Scientist: The surface this nanobody covers on its target, a DUF1330 domain-containing protein from Prochlorococcus, takes in a helix, neighbouring strands and several loops.

The target sequence is: MSKGYWIVTTTVTNPEGFGEYVQGFTTWIQSIGGKVAAKDLDAKTVEGKGGHLAVIIEFPSKEVASEAYNRADYQELSKLRWANSSETNITIMNGSVTH

The starting nanobody is: QLQLVESGGGLVQAGGSLRLSCTASGFTGPMGWFRQGPGKEREFVASIQWSGSRTYYADSVKGRFTISRDNAKNTLYLQMNSLKSEDTAVYYCAAWSLSSGGGFYLDVYWGKGTRVTVSS

Predicted starting complex, target first:
Amino acid sequence: MSKGYWIVTTTVTNPEGFGEYVQGFTTWIQSIGGKVAAKDLDAKTVEGKGGHLAVIIEFPSKEVASEAYNRADYQELSKLRWANSSETNITIMNGSVTH
Amino acid sequence: QLQLVESGGGLVQAGGSLRLSCTASGFTGPMGWFRQGPGKEREFVASIQWSGSRTYYADSVKGRFTISRDNAKNTLYLQMNSLKSEDTAVYYCAAWSLSSGGGFYLDVYWGKGTRVTVSS
């Protein structure tokens, strides 16, 4: 069964408040069977609009990834992200195997 | 442990300029400036990526303040122009990084601060 992913880029505008979000996110993501697959605080966007923070979140499936975003507990947590970051993009994708 | 050392604060008349500096030996991540005015909570002023290619400013300082960095000297700068009495605060240098390894958390490091007083 293929995994699901959040492909996230964002810009941290208040690292203290964003750090609080990340701490809560780390506990939350483990509780729903997800994990941080990759992270980079100095990401380079070469085309389009993106932030300097890039994160790939892995979930058991794309359906789980989609449901996770819409959970009330995540939406409450995401208020910290909204308040302490800007130019956020989150794309939810299926991680089909390609070799 | 990362040490952040600010300098350049002082007393200046409204409309004047100051340049703050912050040294951060061996640090290669994003950095920024925060300030805390009398009786207020610490607030974001500006931030800059390691490369210097992206900068961000609080609305209250846009067009008046410029953040920059010299990575060869591990030094962060804040050029403050057209200063107003409401810019009076202790200015803090900050640096932040992601945890290494498998953990996911943001570490924030603070300097001791440098005082800026803007008289009218």

How do they meet?

Colleague: The structures and binding outcomes are all computational estimates, and none has been measured. Numbering runs sequentially along each chain, with no antibody scheme. The binder's third variable loop, CDR3, lies across the target's helix from P15 to T26 and the stretch from K39 to L41. CDR1 touches target L41, CDR2 sits by target H52, and framework residues cover target T13 to P15. Each trial starts from the best design so far, the parent sequence.

Scientist: What does the swap S99P in CDR3 do?

Colleague: Predicted affinity is about unchanged, and the parent sequence stays. Serine hydrogen-bonds to target K39 through both backbone and side chain. Proline keeps only the backbone bond, which suggests that the hydroxyl adds little.

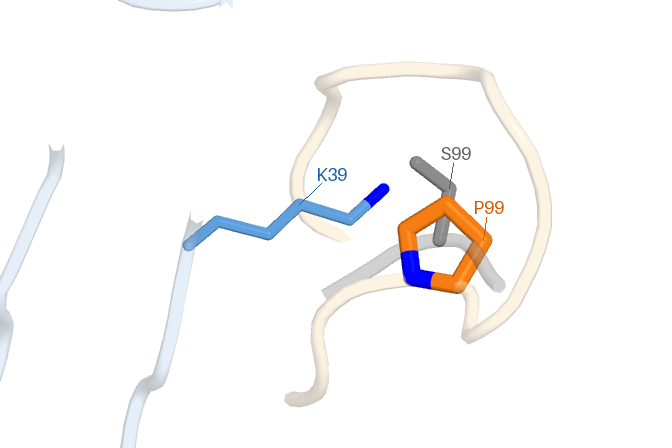
S99P beside target K39, with the old side chain in gray, the new one in orange and the target in blue. Throughout, dashed lines are the polar contacts of just the one model drawn; the text goes by what most predictions agree on, which may be fewer bonds.

Scientist: And R54L, in CDR2?

Colleague: Predicted affinity falls. Arginine hydrogen-bonds to the backbone of target G50 and forms a salt bridge with target E87. The variant has no reliable modelled position, but leucine's side chain can make neither interaction, so this site may prefer a polar residue.

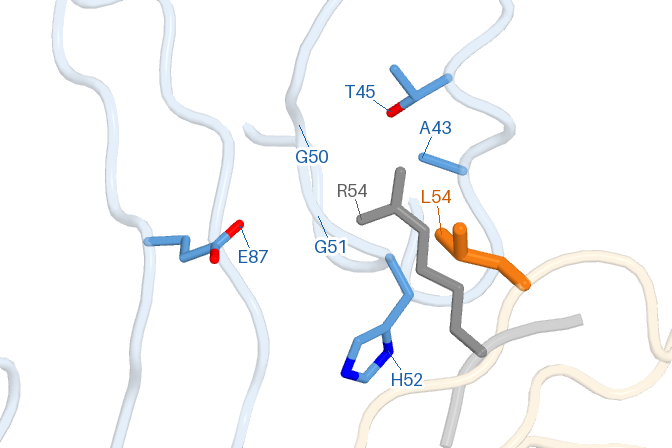
R54L with target G50, H52 and E87.

Scientist: What about F104H, in CDR3?

Colleague: It is expected to be a much weaker binder. Phenylalanine rests against target V22, F25, V36, K39 and V55, a largely hydrophobic patch between helix and strands. Histidine's placement is uncertain, though burying its polar ring there would probably be costly.

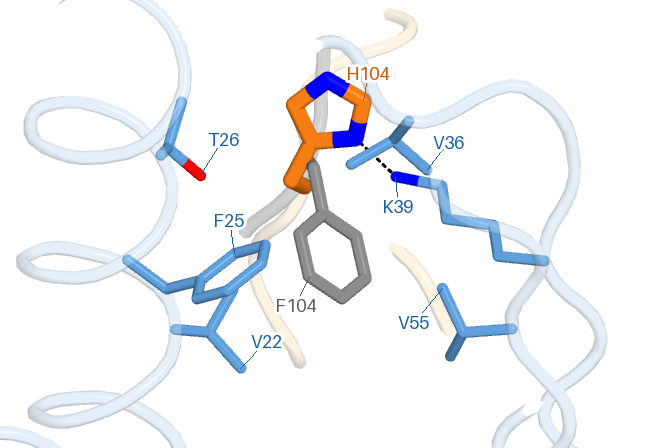
F104H among target V22, F25, V36, K39 and V55.

Scientist: How does Q49H, in CDR2, fare?

Colleague: It is inferior by the score. Glutamine lies against target H52, and the variant cannot be placed with confidence. A rigid ring may suit this spot less well than a flexible amide.

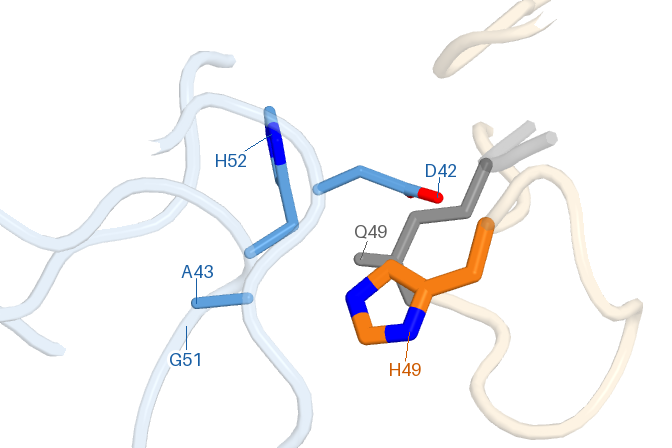
Q49H near target D42, A43 and H52.

Scientist: What happens with L98Y, in CDR3?

Colleague: That swap is predicted to destabilize the complex greatly. Leucine nestles against target K39, D40 and L41. There is no dependable structure for the variant, but tyrosine may be too bulky or too polar for that space.

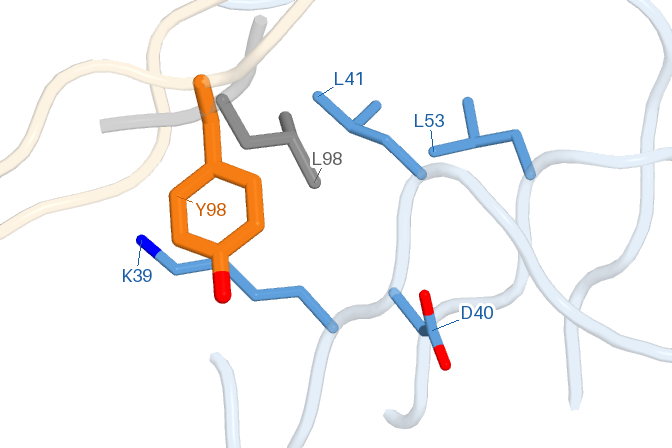
L98Y with target K39, D40, L41 and L53.

Scientist: And F104I?

Colleague: Predicted affinity rises, and F104I enters the parent sequence. Isoleucine keeps the contacts with target V22, F25, V36 and V55 and the backbone hydrogen bond to T26, while no longer leaning on K39. Next door, binder Y105 gains contact with target Q23. The compact, branched side chain may let the loop settle better against the helix.

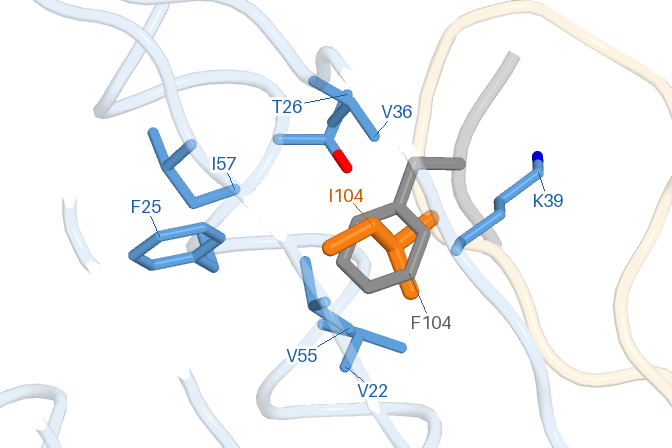
F104I among target V22, F25, T26, V36 and V55.

Scientist: What does L98H give?

Colleague: It is predicted to diminish binding sharply. Nothing reliable emerges about what replaces leucine's contacts with target K39 to L41. Since tyrosine and histidine both do badly, the site seems to favor an aliphatic side chain over a ring with polar atoms.

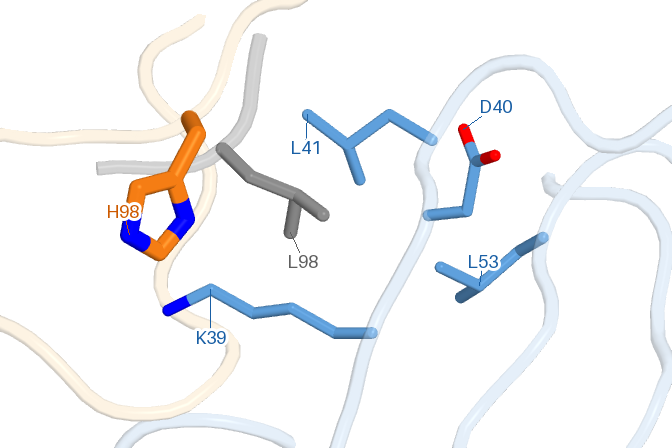
L98H with target K39, D40, L41 and L53.

Scientist: How about P30T, in CDR1?

Colleague: This swap is predicted to stabilize the complex and is carried forward. Proline touches target L41 and H52 in the parent sequence, and threonine touches only L41. The gains appear in CDR2: binder Q49 now meets target D42 and hydrogen-bonds to the backbone of target H52, while the backbone of binder S51 bonds to D42. Removing proline's constraint may help the neighbouring loop seat itself.

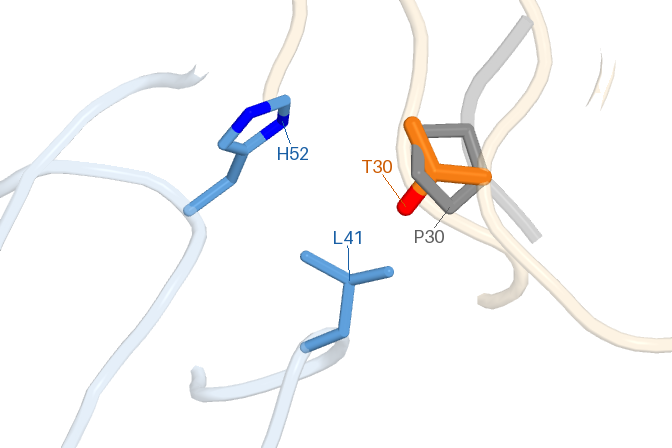
P30T beside target L41 and H52.

Scientist: What comes of W50A, in CDR2?

Colleague: Predicted affinity falls steeply. Alanine still touches target D42 but lacks the backbone hydrogen bond that tryptophan makes to it. Binder Q49 loses its newly gained contacts, and binder T30 leaves target L41. Alanine has the same backbone groups, so the effect is probably indirect, through the shape of the loop.

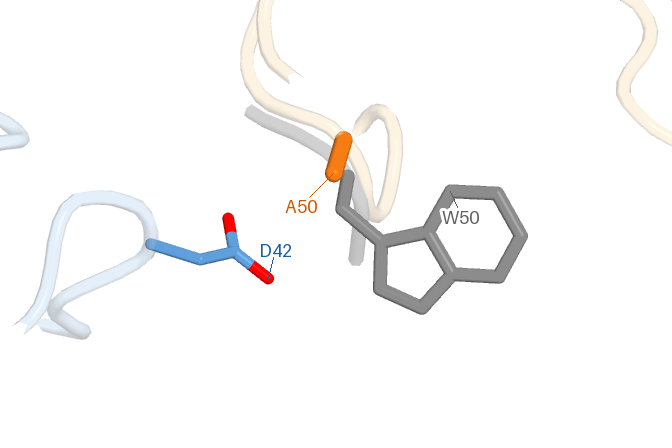
W50A beside target D42.

Scientist: And S97G, in CDR3?

Colleague: The variant is expected to be a weaker binder. Either residue only grazes target L41, so local contacts don't explain it. Farther off, binder R54 loses its contact with target H52 and its salt bridge to E87, perhaps because a looser CDR3 shifts the binder.

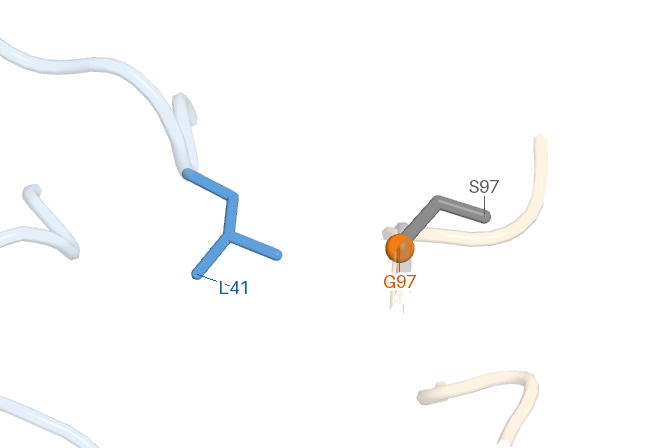
S97G near target L41.

Scientist: What does G103A do in the same loop?

Colleague: It is far inferior by the score. Glycine's backbone hydrogen-bonds to target K39, and the alanine variant has no trustworthy placement. The loop may need a backbone angle that favors glycine, or lack room for a methyl group.

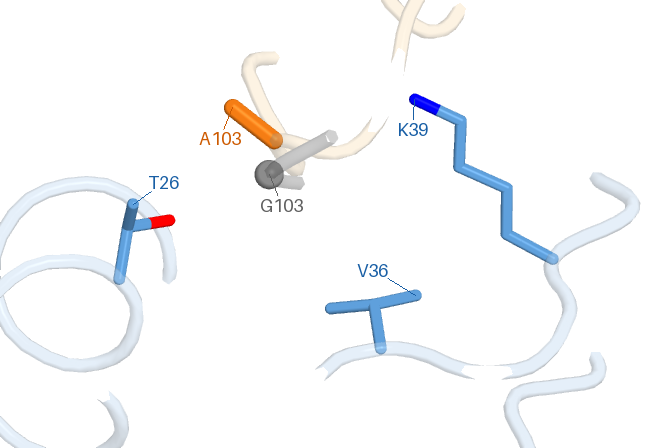
G103A with target T26, V36 and K39.

Scientist: How does the trial of Q49I turn out?

Colleague: It is predicted to destabilize the complex substantially. In the current parent sequence, glutamine hydrogen-bonds to the backbones of target L41, A43 and H52. Isoleucine preserves the packing against target D42 and H52 but makes none of those bonds, which points to the amide as the valuable part.

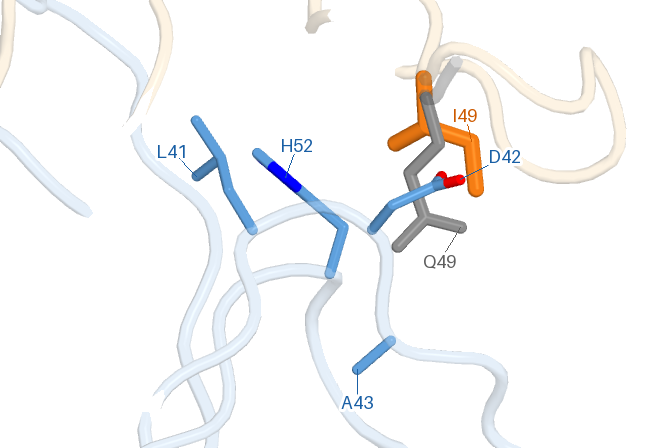
Q49I with target L41, D42, A43 and H52.

Scientist: What about I104L, L106W and V108M together, all in CDR3?

Colleague: Predicted affinity falls a long way. At 104, leucine trades target V36 for K39. Tryptophan at 106 keeps target P15, F18 and G19, adds V12, V22 and L41, and hydrogen-bonds to the backbone of P15. Methionine at 108 touches P15 as valine does. Elsewhere, binder T30 and Q49 lose some packing. The broader contact at 106 doesn't guarantee a better design, and this trial alone cannot assign blame.

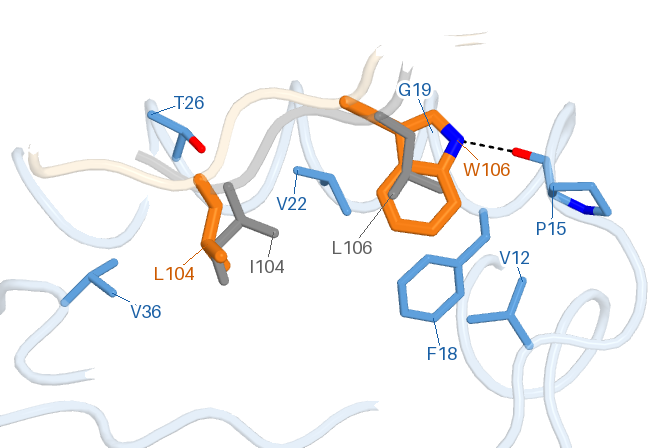
I104L and L106W with target V12, P15, F18, V22 and V36.

Scientist: And I104L alone?

Colleague: It is predicted to diminish binding greatly. Leucine keeps target V22, V55 and the backbone bond to T26, but gives up F25 and V36 and touches K39. As the two residues are isomers, the position of the branch probably decides the fit. This swap could account for the previous result, leaving the other two unjudged.

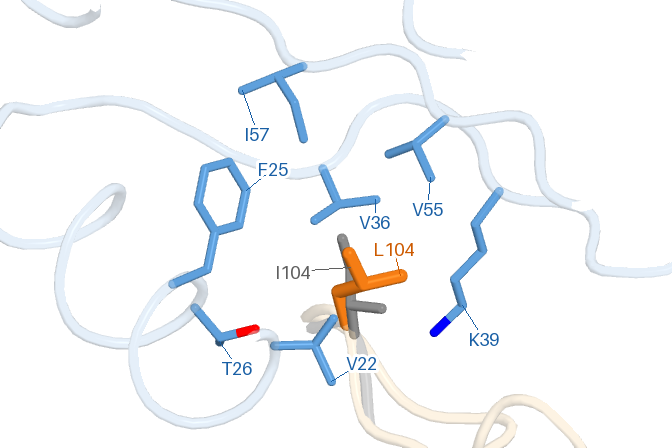
I104L among target V22, F25, V36, K39 and V55.

Scientist: What happens with V108K?

Colleague: That design is expected to be a far weaker binder. Valine sits on target P15, at the start of the helix. Lysine's position is unresolved, but a long, charged side chain is plausibly a poor partner for proline's nonpolar ring.

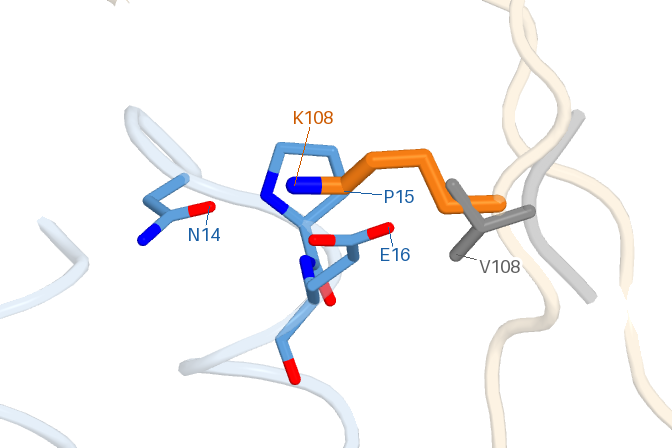
V108K laid onto the earlier design's pose, with target N14, P15 and E16.

Scientist: How does R54S fare?

Colleague: It is predicted to boost binding and joins the parent sequence. Arginine's bond to target G50, packing against H52 and salt bridge with E87 give way to a hydrogen bond from serine to H52. The salt bridge therefore looks dispensable. Leucine's result, on an earlier parent sequence, suggests that hydrogen bonding matters here more than charge.

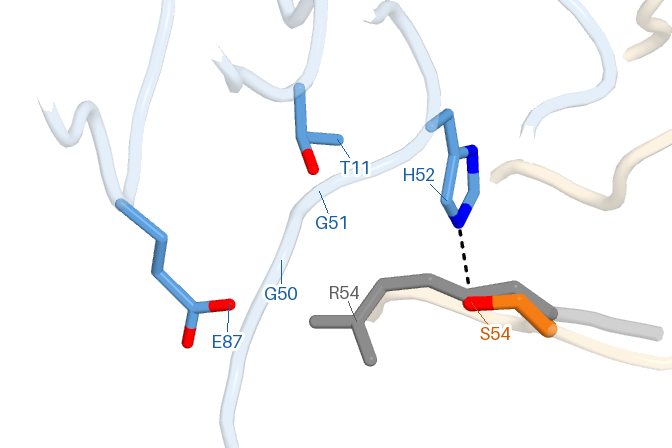
R54S with target G50, H52 and E87.

Scientist: What about W50A and S53D in CDR2, combined with S99R in CDR3?

Colleague: The combination is superior by the score, and all three are carried forward. Alanine at 50 loses the backbone bond to target D42 and only brushes it. Position 53 has marginal contact with target K44 before and after, and arginine at 99 keeps the backbone bond to target K39. These contacts don't explain the gain, although aspartate might be attracted to K44. No single swap can take the credit, and W50A's poor showing alone suggests that context matters.

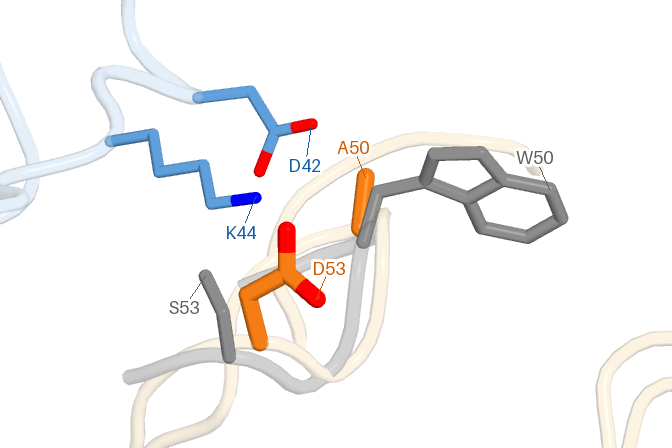
W50A and S53D with target D42 and K44.

Scientist: And R99W?

Colleague: Predicted affinity falls sharply. The backbone bond to target K39 survives, and the changes show up in CDR2. Binder Q49 and S54 lose their hydrogen bonds to target H52, while binder Y56 gains one there and binder D53 forms a salt bridge with target K44. That seems a poor exchange, though how tryptophan causes it is unclear.

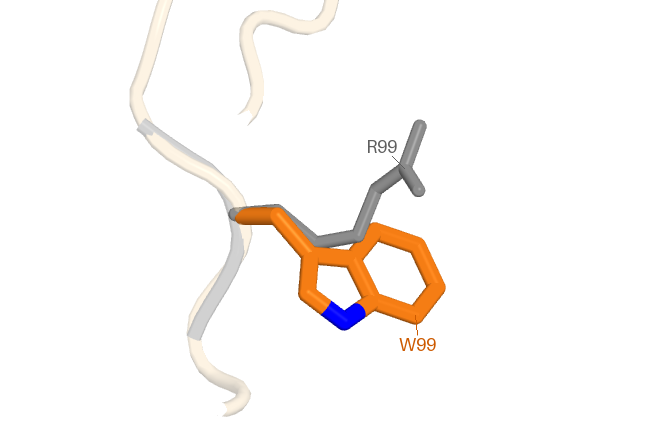
R99W, with no target residue close enough to be drawn.

Scientist: What do T55V, by CDR2, and G102Q and I104F, in CDR3, do together?

Colleague: They are predicted to destabilize the complex, so none is kept. Positions 55 and 102 hardly reach target H52 and K39, respectively, in either form. Phenylalanine at 104 keeps target V22 and V55 but exchanges F25 and V36 for L53. That fits the earlier preference for isoleucine, although the other swaps may contribute.

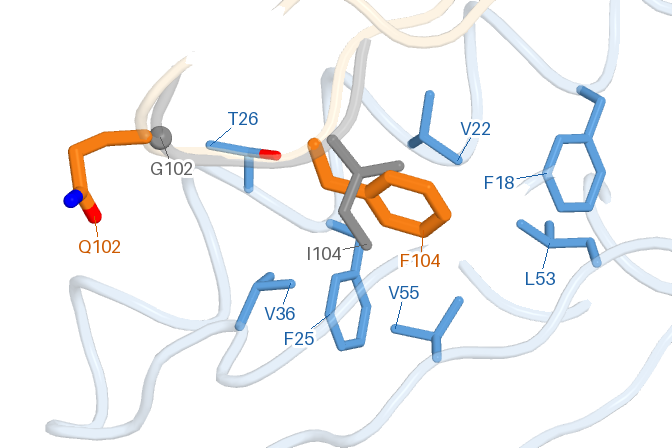
I104F and G102Q with target V22, F25, V36, L53 and V55.

Scientist: Which design is best overall?

Colleague: The one carrying P30T, W50A, S53D, R54S, S99R and F104I. It is expected to be a much stronger binder than the start, and its interface is modelled with confidence.

Its sequence is: QLQLVESGGGLVQAGGSLRLSCTASGFTGTMGWFRQGPGKEREFVASIQASGDSTYYADSVKGRFTISRDNAKNTLYLQMNSLKSEDTAVYYCAAWSLRSGGGIYLDVYWGKGTRVTVSS

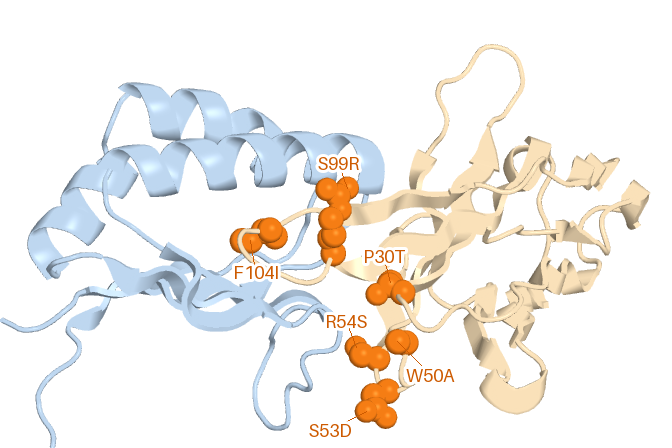
The whole final complex, with the target in pale blue, the binder in pale orange and the side chains that differ from the start as orange spheres.

Scientist: So what does this target want from a binder?

Colleague: The predictions favor closely fitted hydrophobic side chains in CDR3. Isoleucine suits binder position 104, over target V22, F25, V36 and V55, and leucine suits 98, along target K39 to L41. Binder W96, L106 and V108 cover target P15. The backbone at binder 99, 101 and 103 holds target K39, with glycine preferred at 103.

Around target D42 and H52, they favor polar residues that hydrogen-bond: glutamine at binder 49 and serine at 54, alongside S51, with threonine at 30 against target L41. Binder A50, D53 and R99 are supported only as a set.

They disfavor tyrosine or histidine at binder 98, histidine or leucine at 104, lysine at 108, tryptophan at 99, glycine at 97, histidine or isoleucine at 49, and leucine at 54. On this surface, predicted binding seems to depend more on side-chain shape and well-placed hydrogen bonds than on added bulk.